# Shaping a minibinder against a PIN domain

The starting design is a 63-residue minibinder that lays its first two helices against a largely helical patch of a PIN domain-containing protein from Streptosporangiaceae.

Target: MSVPDPVLGRGLVLDVSTVRLHLSGDVYTAAMIGAALEYERPLVIPALVLVQAYREAVPGPARMRLVGLVSVVTEPDLSDEVSRATARDIGTVCQLAGVEDLSIGHALWTALERRNQPDPLYDWAIVTEYPEVYRKVAPTVPTGWR

Starting design: LIREAVRFYLPIYEKIPPEDIEDPEDFREALQEVRELAKALSEEEQKEVEKKIEEIKKKLELL

Predicted structure:
Amino acid sequence: MSVPDPVLGRGLVLDVSTVRLHLSGDVYTAAMIGAALEYERPLVIPALVLVQAYREAVPGPARMRLVGLVSVVTEPDLSDEVSRATARDIGTVCQLAGVEDLSIGHALWTALERRNQPDPLYDWAIVTEYPEVYRKVAPTVPTGWR
Amino acid sequence: LIREAVRFYLPIYEKIPPEDIEDPEDFREALQEVRELAKALSEEEQKEVEKKIEEIKKKLELL
Repeated sequence: MSVPDPVLGRGLVLDVSTVRLHLSGDVYTAAMIGAALEYERPLVIPALVLVQAYREAVPGPARMRLVGLVSVVTEPDLSDEVSRATARDIGTVCQLAGVEDLSIGHALWTALERRNQPDPLYDWAIVTEYPEVYRKVAPTVPTGWR
Repeated sequence: LIREAVRFYLPIYEKIPPEDIEDPEDFREALQEVRELAKALSEEEQKEVEKKIEEIKKKLELL
């Protein structure tokens, strides 16, 4: 006696391009992060996206924007560890997508892993400036803030 | 759009653990950028932003 699930709200995986916009002070990105927090939508930053972001966040306001963002993301620690199996999957995703940027593979893997959980709570999406990169490999994974 | 951004920068900055602030001057500069954004808002909203910035700076003085 299962009933159809209600339409799920989006959980948001932030890829490296989105985090770069935040580091640069992009007003739209800041507003959308704030809206997601206000509506209690989870925000996740994969560990390899964080590695790249800390590498790029020069001292000054960009660094403080990154530190502030990390303080409010919902589950950054899901991405804090890259096991042997996760490393294999991330590498495989990068190979299939034809990208050298490991952070892109980690973002896609994160969204897929969460979408494949039993009884998912959210319609997990990847927030990115370059949705075509992800759509080529995983056309069923939504992209964008909405 | 600017109002929404200012409203969310300040709570984000307020939540930063003091030990994560590597250089307080960088943090003051980030707060100054929020103050510059807030100039597009009403005078009443600018006062609210100033009040919040001073509260956050008080947190810095505990480092």

Helix 1 runs past target Ala30, Gly34, Gly68 and Val72, while helix 2 covers target Gly60, Pro61 and Met64. Binder Glu22 and Glu33 form salt bridges with target Arg63 and Arg65, respectively. Every structure and outcome here comes from computation rather than measurement. Swaps always name binder residues.

## Variant 1

Binder Phe8 rests against target Gly34 and Glu38; binder Pro18 has no steady contact. Does F8A with P18V favour or disfavour binding?

Prediction: It strongly favours binding, and both swaps carry forward. Ala8 only grazes target Ala30 and Gly34, and Val18 stays off the interface. Binder Tyr9 gains a hydrogen bond to the target's Gly25 backbone, and binder Tyr13 reaches target Met64. Helix 1 may settle differently, but neither swap can take the credit alone.

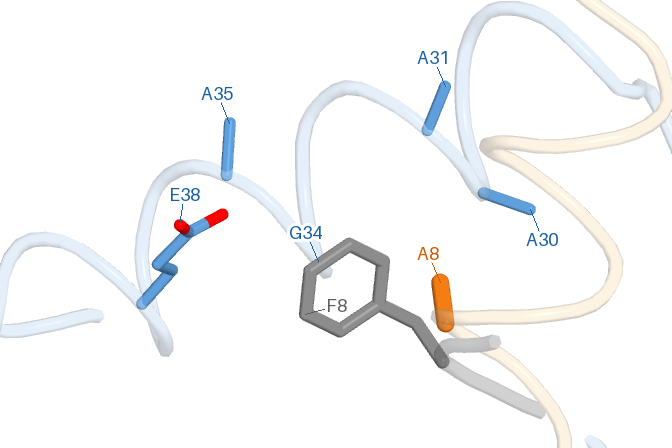
F8A near target Ala30, Gly34 and Glu38, with the old side chain gray, the new one orange and target residues blue. Throughout, dashed lines are the polar contacts of just the one model drawn; a bond that most other predictions lack is treated as absent in the text.

## Variant 2

Binder Ile16 touches target Val67 and Gly68, and binder Phe27 touches target Met64. In what direction, if any, would I16L with F27R move binding?

Prediction: Sharply downward. The model no longer places the binder reliably. Arginine may bring an unwelcome charge to a greasy contact, though leucine's different branching could also matter.

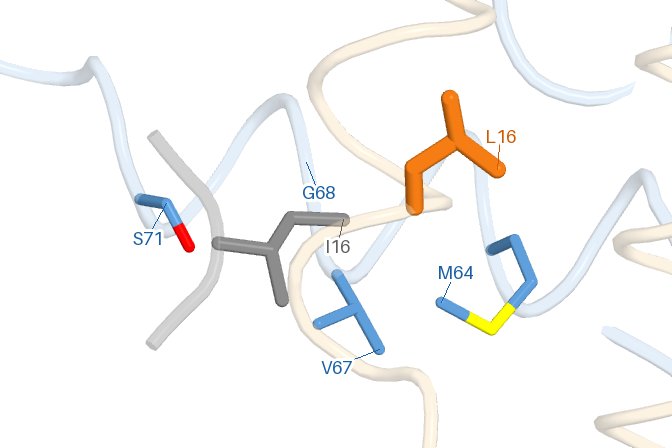
I16L near target Met64, Val67 and Gly68, with the variant laid onto the earlier pose.

## Variant 3

Binder Ala5 touches target Val27. Binder Asp26 hydrogen-bonds to the target's Gly60 backbone and, like binder Phe27, meets target Met64. Is combining A5Y, D26W and F27W a downgrade from the running best?

Prediction: Yes, a large downgrade, with no dependable binding arrangement. Three larger side chains may crowd the interface, and tryptophan cannot reproduce aspartate's hydrogen bonding.

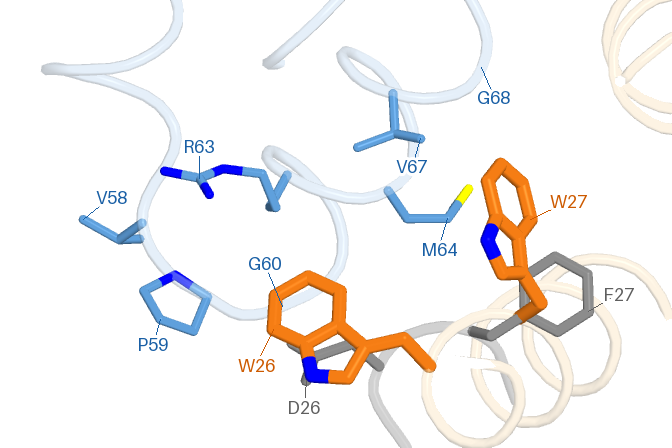
D26W and F27W near target Gly60, Arg63 and Met64.

## Variant 4

Binder Ala5 and Leu37 both touch target Val27, while binder Glu29 lies against target Pro61. Are A5E, E29Y and L37F together likely to hurt the interaction?

Prediction: Yes, badly, and the binder's position becomes uncertain. Added charge and bulk around the nonpolar Val27 are plausible causes.

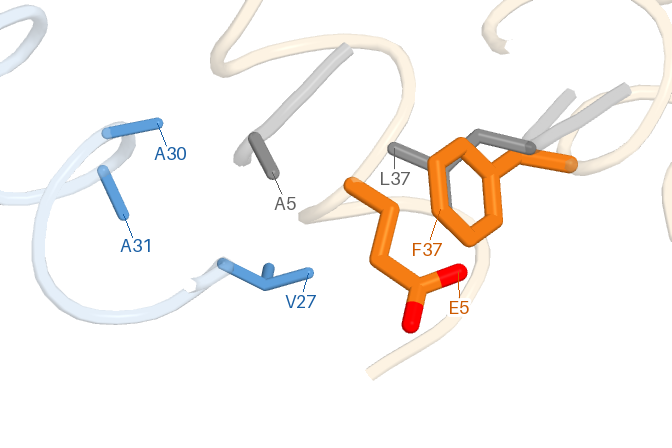
A5E and L37F near target Val27, Ala30 and Ala31.

## Variant 5

Binder Tyr13 contacts target Met64 and Arg65, binder Lys15 target Val72, and binder Glu29 target Pro61. What consequence do Y13R, K15Y and E29R have for binding?

Prediction: Binding becomes much weaker, and no convincing complex emerges. The new arginines may be repelled by target Arg63 and Arg65.

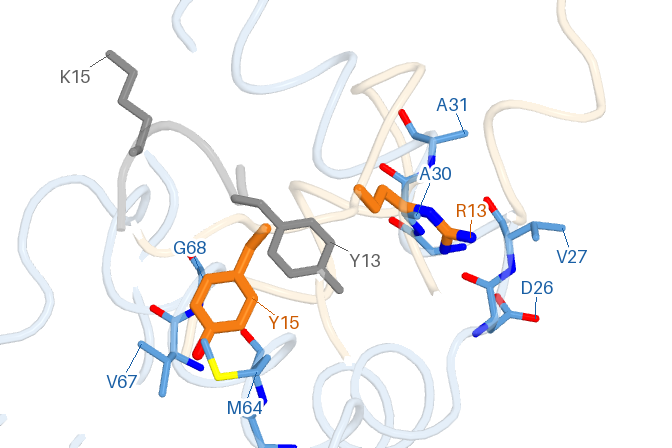
K15Y and Y13R near target Met64, Val67 and Gly68, with the variant laid onto the earlier pose.

## Variant 6

Binder Leu1 lies on target Val27 and Tyr28, and binder Glu22 pairs with target Arg63. What is the call on L1Q with E22D: keep, cut or indifferent?

Prediction: Indifferent; binding is about flat, so the running best stands. Gln1 keeps both contacts, while the shorter Asp22 only brushes Arg63. That salt bridge may contribute little.

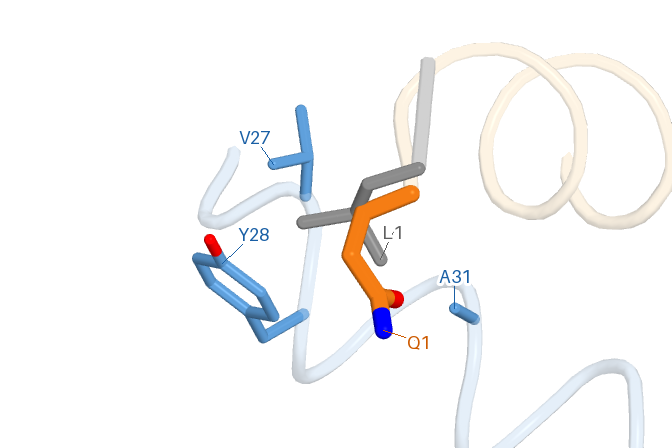
L1Q near target Val27, Tyr28 and Ala31.

## Variant 7

Binder Ile12 sits against target Gly68 and Val72, and binder Lys15 also touches Val72. Does I12K with K15N favour or disfavour binding?

Prediction: It strongly disfavours binding, leaving no trustworthy placement. Burying lysine's charge on a hydrophobic surface is probably costly, although Asn15 may share the blame.

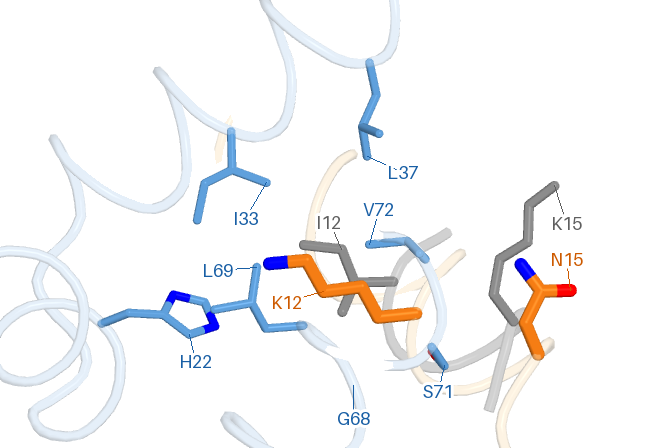
I12K and K15N near target Ile33, Gly68 and Val72.

## Variant 8

Binder Leu1 touches target Val27 and Tyr28, binder Ile16 target Val67 and Gly68, and binder Glu22 target Arg63. Which way, if any, would L1Y, I16Y and E22M move binding?

Prediction: Far downward, and the docking is left unresolved. Either tyrosine might be too bulky, and methionine cannot form a salt bridge; this variant cannot separate those causes.

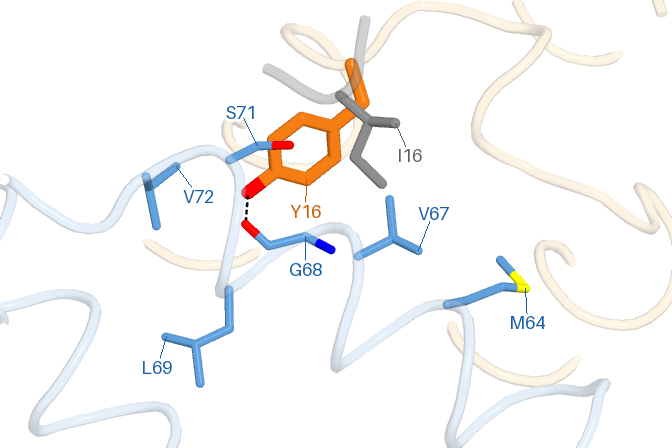
I16Y near target Met64, Val67, Gly68 and Ser71.

## Variant 9

Binder Ala8 skims target Ala30 and Gly34. Binder Phe27 and Ala30 touch target Met64, the latter also meeting target Pro61. Should A8V, F27A and A30M together count as a downgrade?

Prediction: Yes, a severe one. Val8 meets target Gly34, and Ala27 and Met30 keep their partners, but binder Tyr9 and Tyr13 both lose target Arg65. Redistributing bulk may shift how the helices sit.

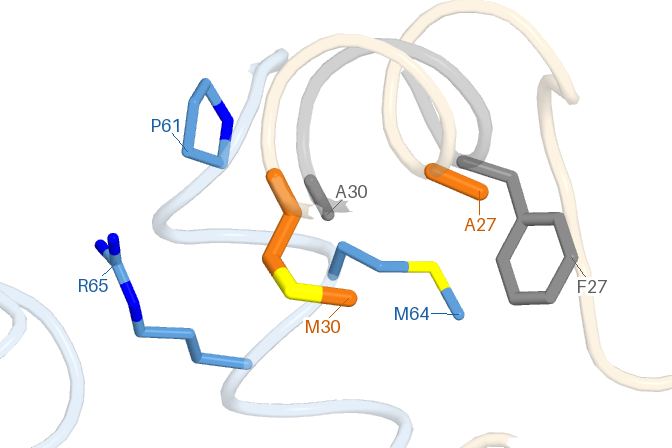
A30M and F27A near target Pro61, Met64 and Arg65.

## Variant 10

Binder Phe27 leans on target Met64. Is F27I alone likely to hurt?

Prediction: No, the interaction stays about the same, and the swap is not kept. Ile27 still touches Met64, which binder Ile16 now reaches too, while binder Glu22 loses its salt bridge. A sizeable hydrophobic side chain seems sufficient here, with or without a ring.

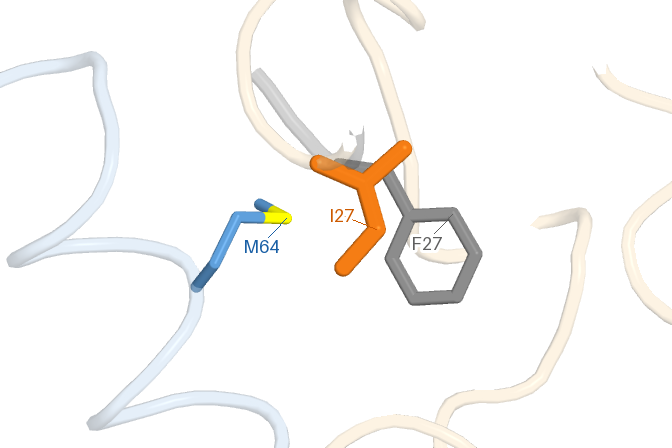
F27I beside target Met64.

## Variant 11

Binder Ile12 contacts target Gly68 and Val72. What does I12M do to binding?

Prediction: Binding becomes stronger, giving a new running best. Met12 keeps both contacts and adds target His22 and Ile33, although binder Tyr9 loses its hydrogen bond to target Gly25. The longer, flexible side chain probably fills space that isoleucine cannot reach.

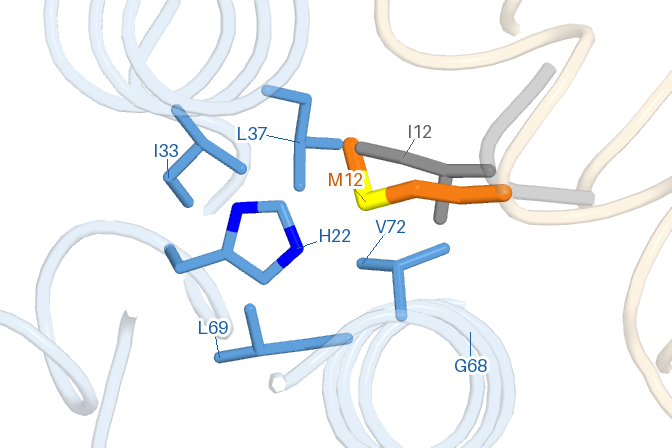
I12M near target His22, Ile33, Gly68 and Val72.

## Variant 12

Binder Pro11 and Leu62 make no lasting target contact; binder Tyr13 touches target Met64 and Arg65. Keep, cut or indifferent for P11Y, Y13F and L62Q?

Prediction: Keep; binding improves, and all three carry forward. Tyr11 reaches target Leu37 and Val72, Phe13 retains both partners, and Gln62 stays off the interface. Binder Tyr9 regains its hydrogen bond and touches target His22. Wider hydrophobic coverage or removing a proline from the helix could help, but no swap is tested alone.

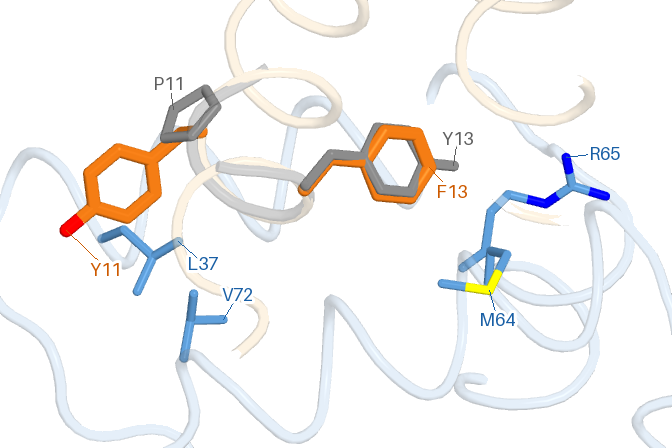
Y13F and P11Y near target Leu37, Met64, Arg65 and Val72.

## Variant 13

Binder Ala5 sits against target Val27. Does A5L favour or disfavour binding?

Prediction: It heavily disfavours binding. Leu5 adds target Ala30, but binder Ile2, Glu4 and Tyr9 lose target Val27, Ala31 and His22, respectively. Leucine probably props helix 1 away, suggesting a tight space that also fits the poor predictions for variants carrying Tyr5 or Glu5.

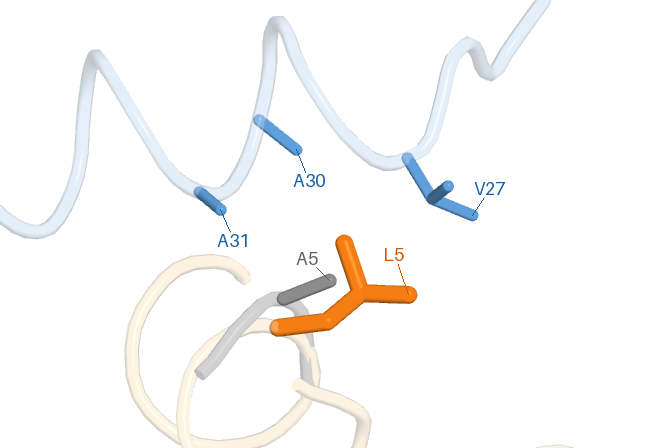
A5L near target Val27, Ala30 and Ala31.

## Variant 14

Binder Ala8 lightly touches target Ala30 and Gly34, binder Tyr11 contacts target Leu37 and Val72, and binder Lys47 has no steady partner. Where would A8F, Y11F and K47E move binding?

Prediction: It stays roughly put, and the running best remains. Phe8 spreads over target Ala30, Ile33, Gly34, Leu37 and Val72, while Glu47 stays off the interface. Phe11 loses target Leu37, and binder Met12 loses target Ile33. Gains and losses may cancel, so position 8 apparently can hold a ring in this setting.

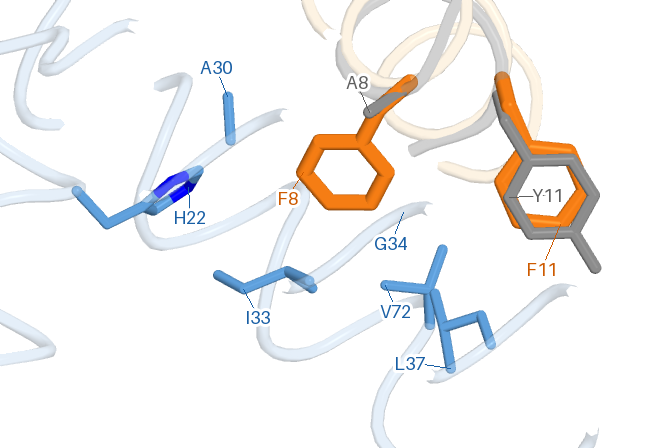
A8F and Y11F near target Ile33, Gly34, Leu37 and Val72.

## Variant 15

Binder Ile16 rests on target Val67 and Gly68. Is I16Y by itself a downgrade?

Prediction: Yes, a major one. Tyr16 adds target Met64, but binder Phe13 loses target Arg65, and binder Asp26 loses both Met64 and its hydrogen bond to target Gly60. The ring probably displaces its neighbours, which may also help explain variant 8.

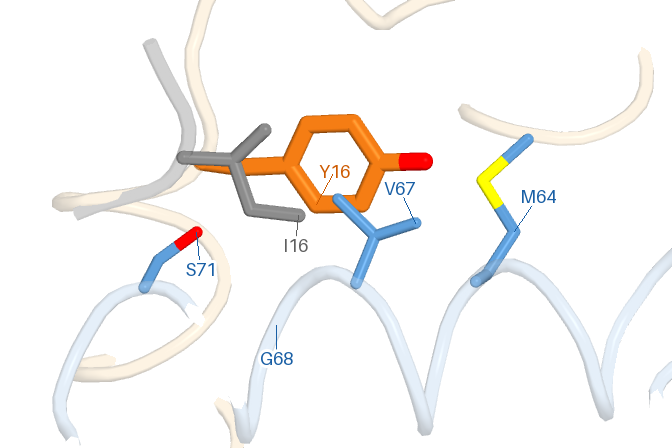
I16Y near target Met64, Val67 and Gly68.

## Variant 16

In the running best, binder Met12 touches target His22, Ile33, Gly68, Leu69 and Val72. Is M12W likely to hurt?

Prediction: Yes, it hurts, and Met12 stays. Trp12 gains target Ala30 and Leu37 but loses Leu69, while binder Tyr9 loses target His22 and binder Tyr11 loses target Leu37. The rigid ring seems to compete with its neighbours for the same surface.

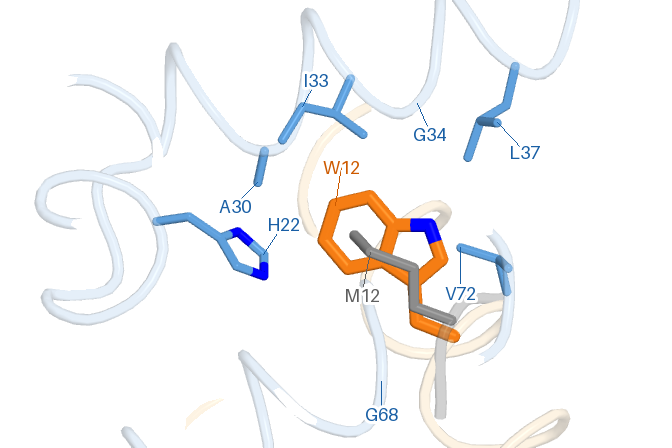
M12W near target His22, Ile33, Leu37 and Val72.

## The best design and what the target wants

Variant 12 is the overall best, carrying F8A, P11Y, I12M, Y13F, P18V and L62Q. Its interface is confidently modelled, and it is predicted to bind far better than the start.

Final design: LIREAVRAYLYMFEKIPVEDIEDPEDFREALQEVRELAKALSEEEQKEVEKKIEEIKKKLEQL

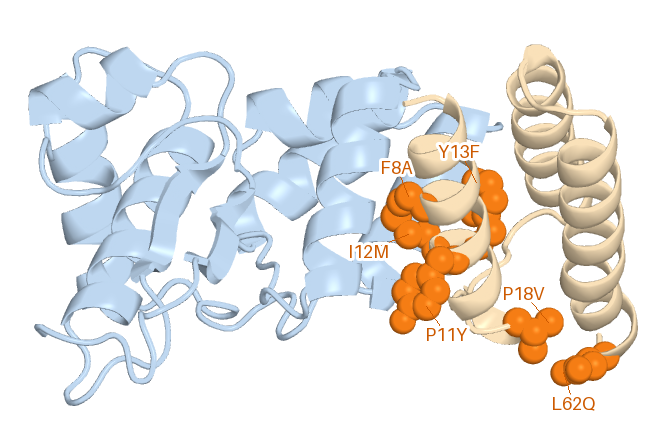
The final complex, with the target pale blue, the binder pale orange and side chains that differ from the start as orange spheres.

The predictions favour a flexible hydrophobic side chain at binder position 12, with methionine reaching target His22, Ile33 and Leu69. Around it, the best design uses aromatics: Tyr9 by the target's Gly25 backbone, Tyr11 on target Leu37 and Val72, and Phe13 on target Met64 and Arg65. Binder position 5 is best left as alanine and position 16 as isoleucine, while position 27 accepts phenylalanine or isoleucine.

Binder Asp26 and Glu33 supply polar links to target Gly60 and Arg65, though neither is tested alone. Binder positions 1, 8 and 22 look more forgiving.

The predictions argue against extra bulk at binder positions 5 and 16 and against tryptophan at 12. Less certainly, since those swaps come in groups, they discourage positive charge on the hydrophobic patch or near the target's arginines. A larger side chain seems to help only when its neighbours can keep their hold.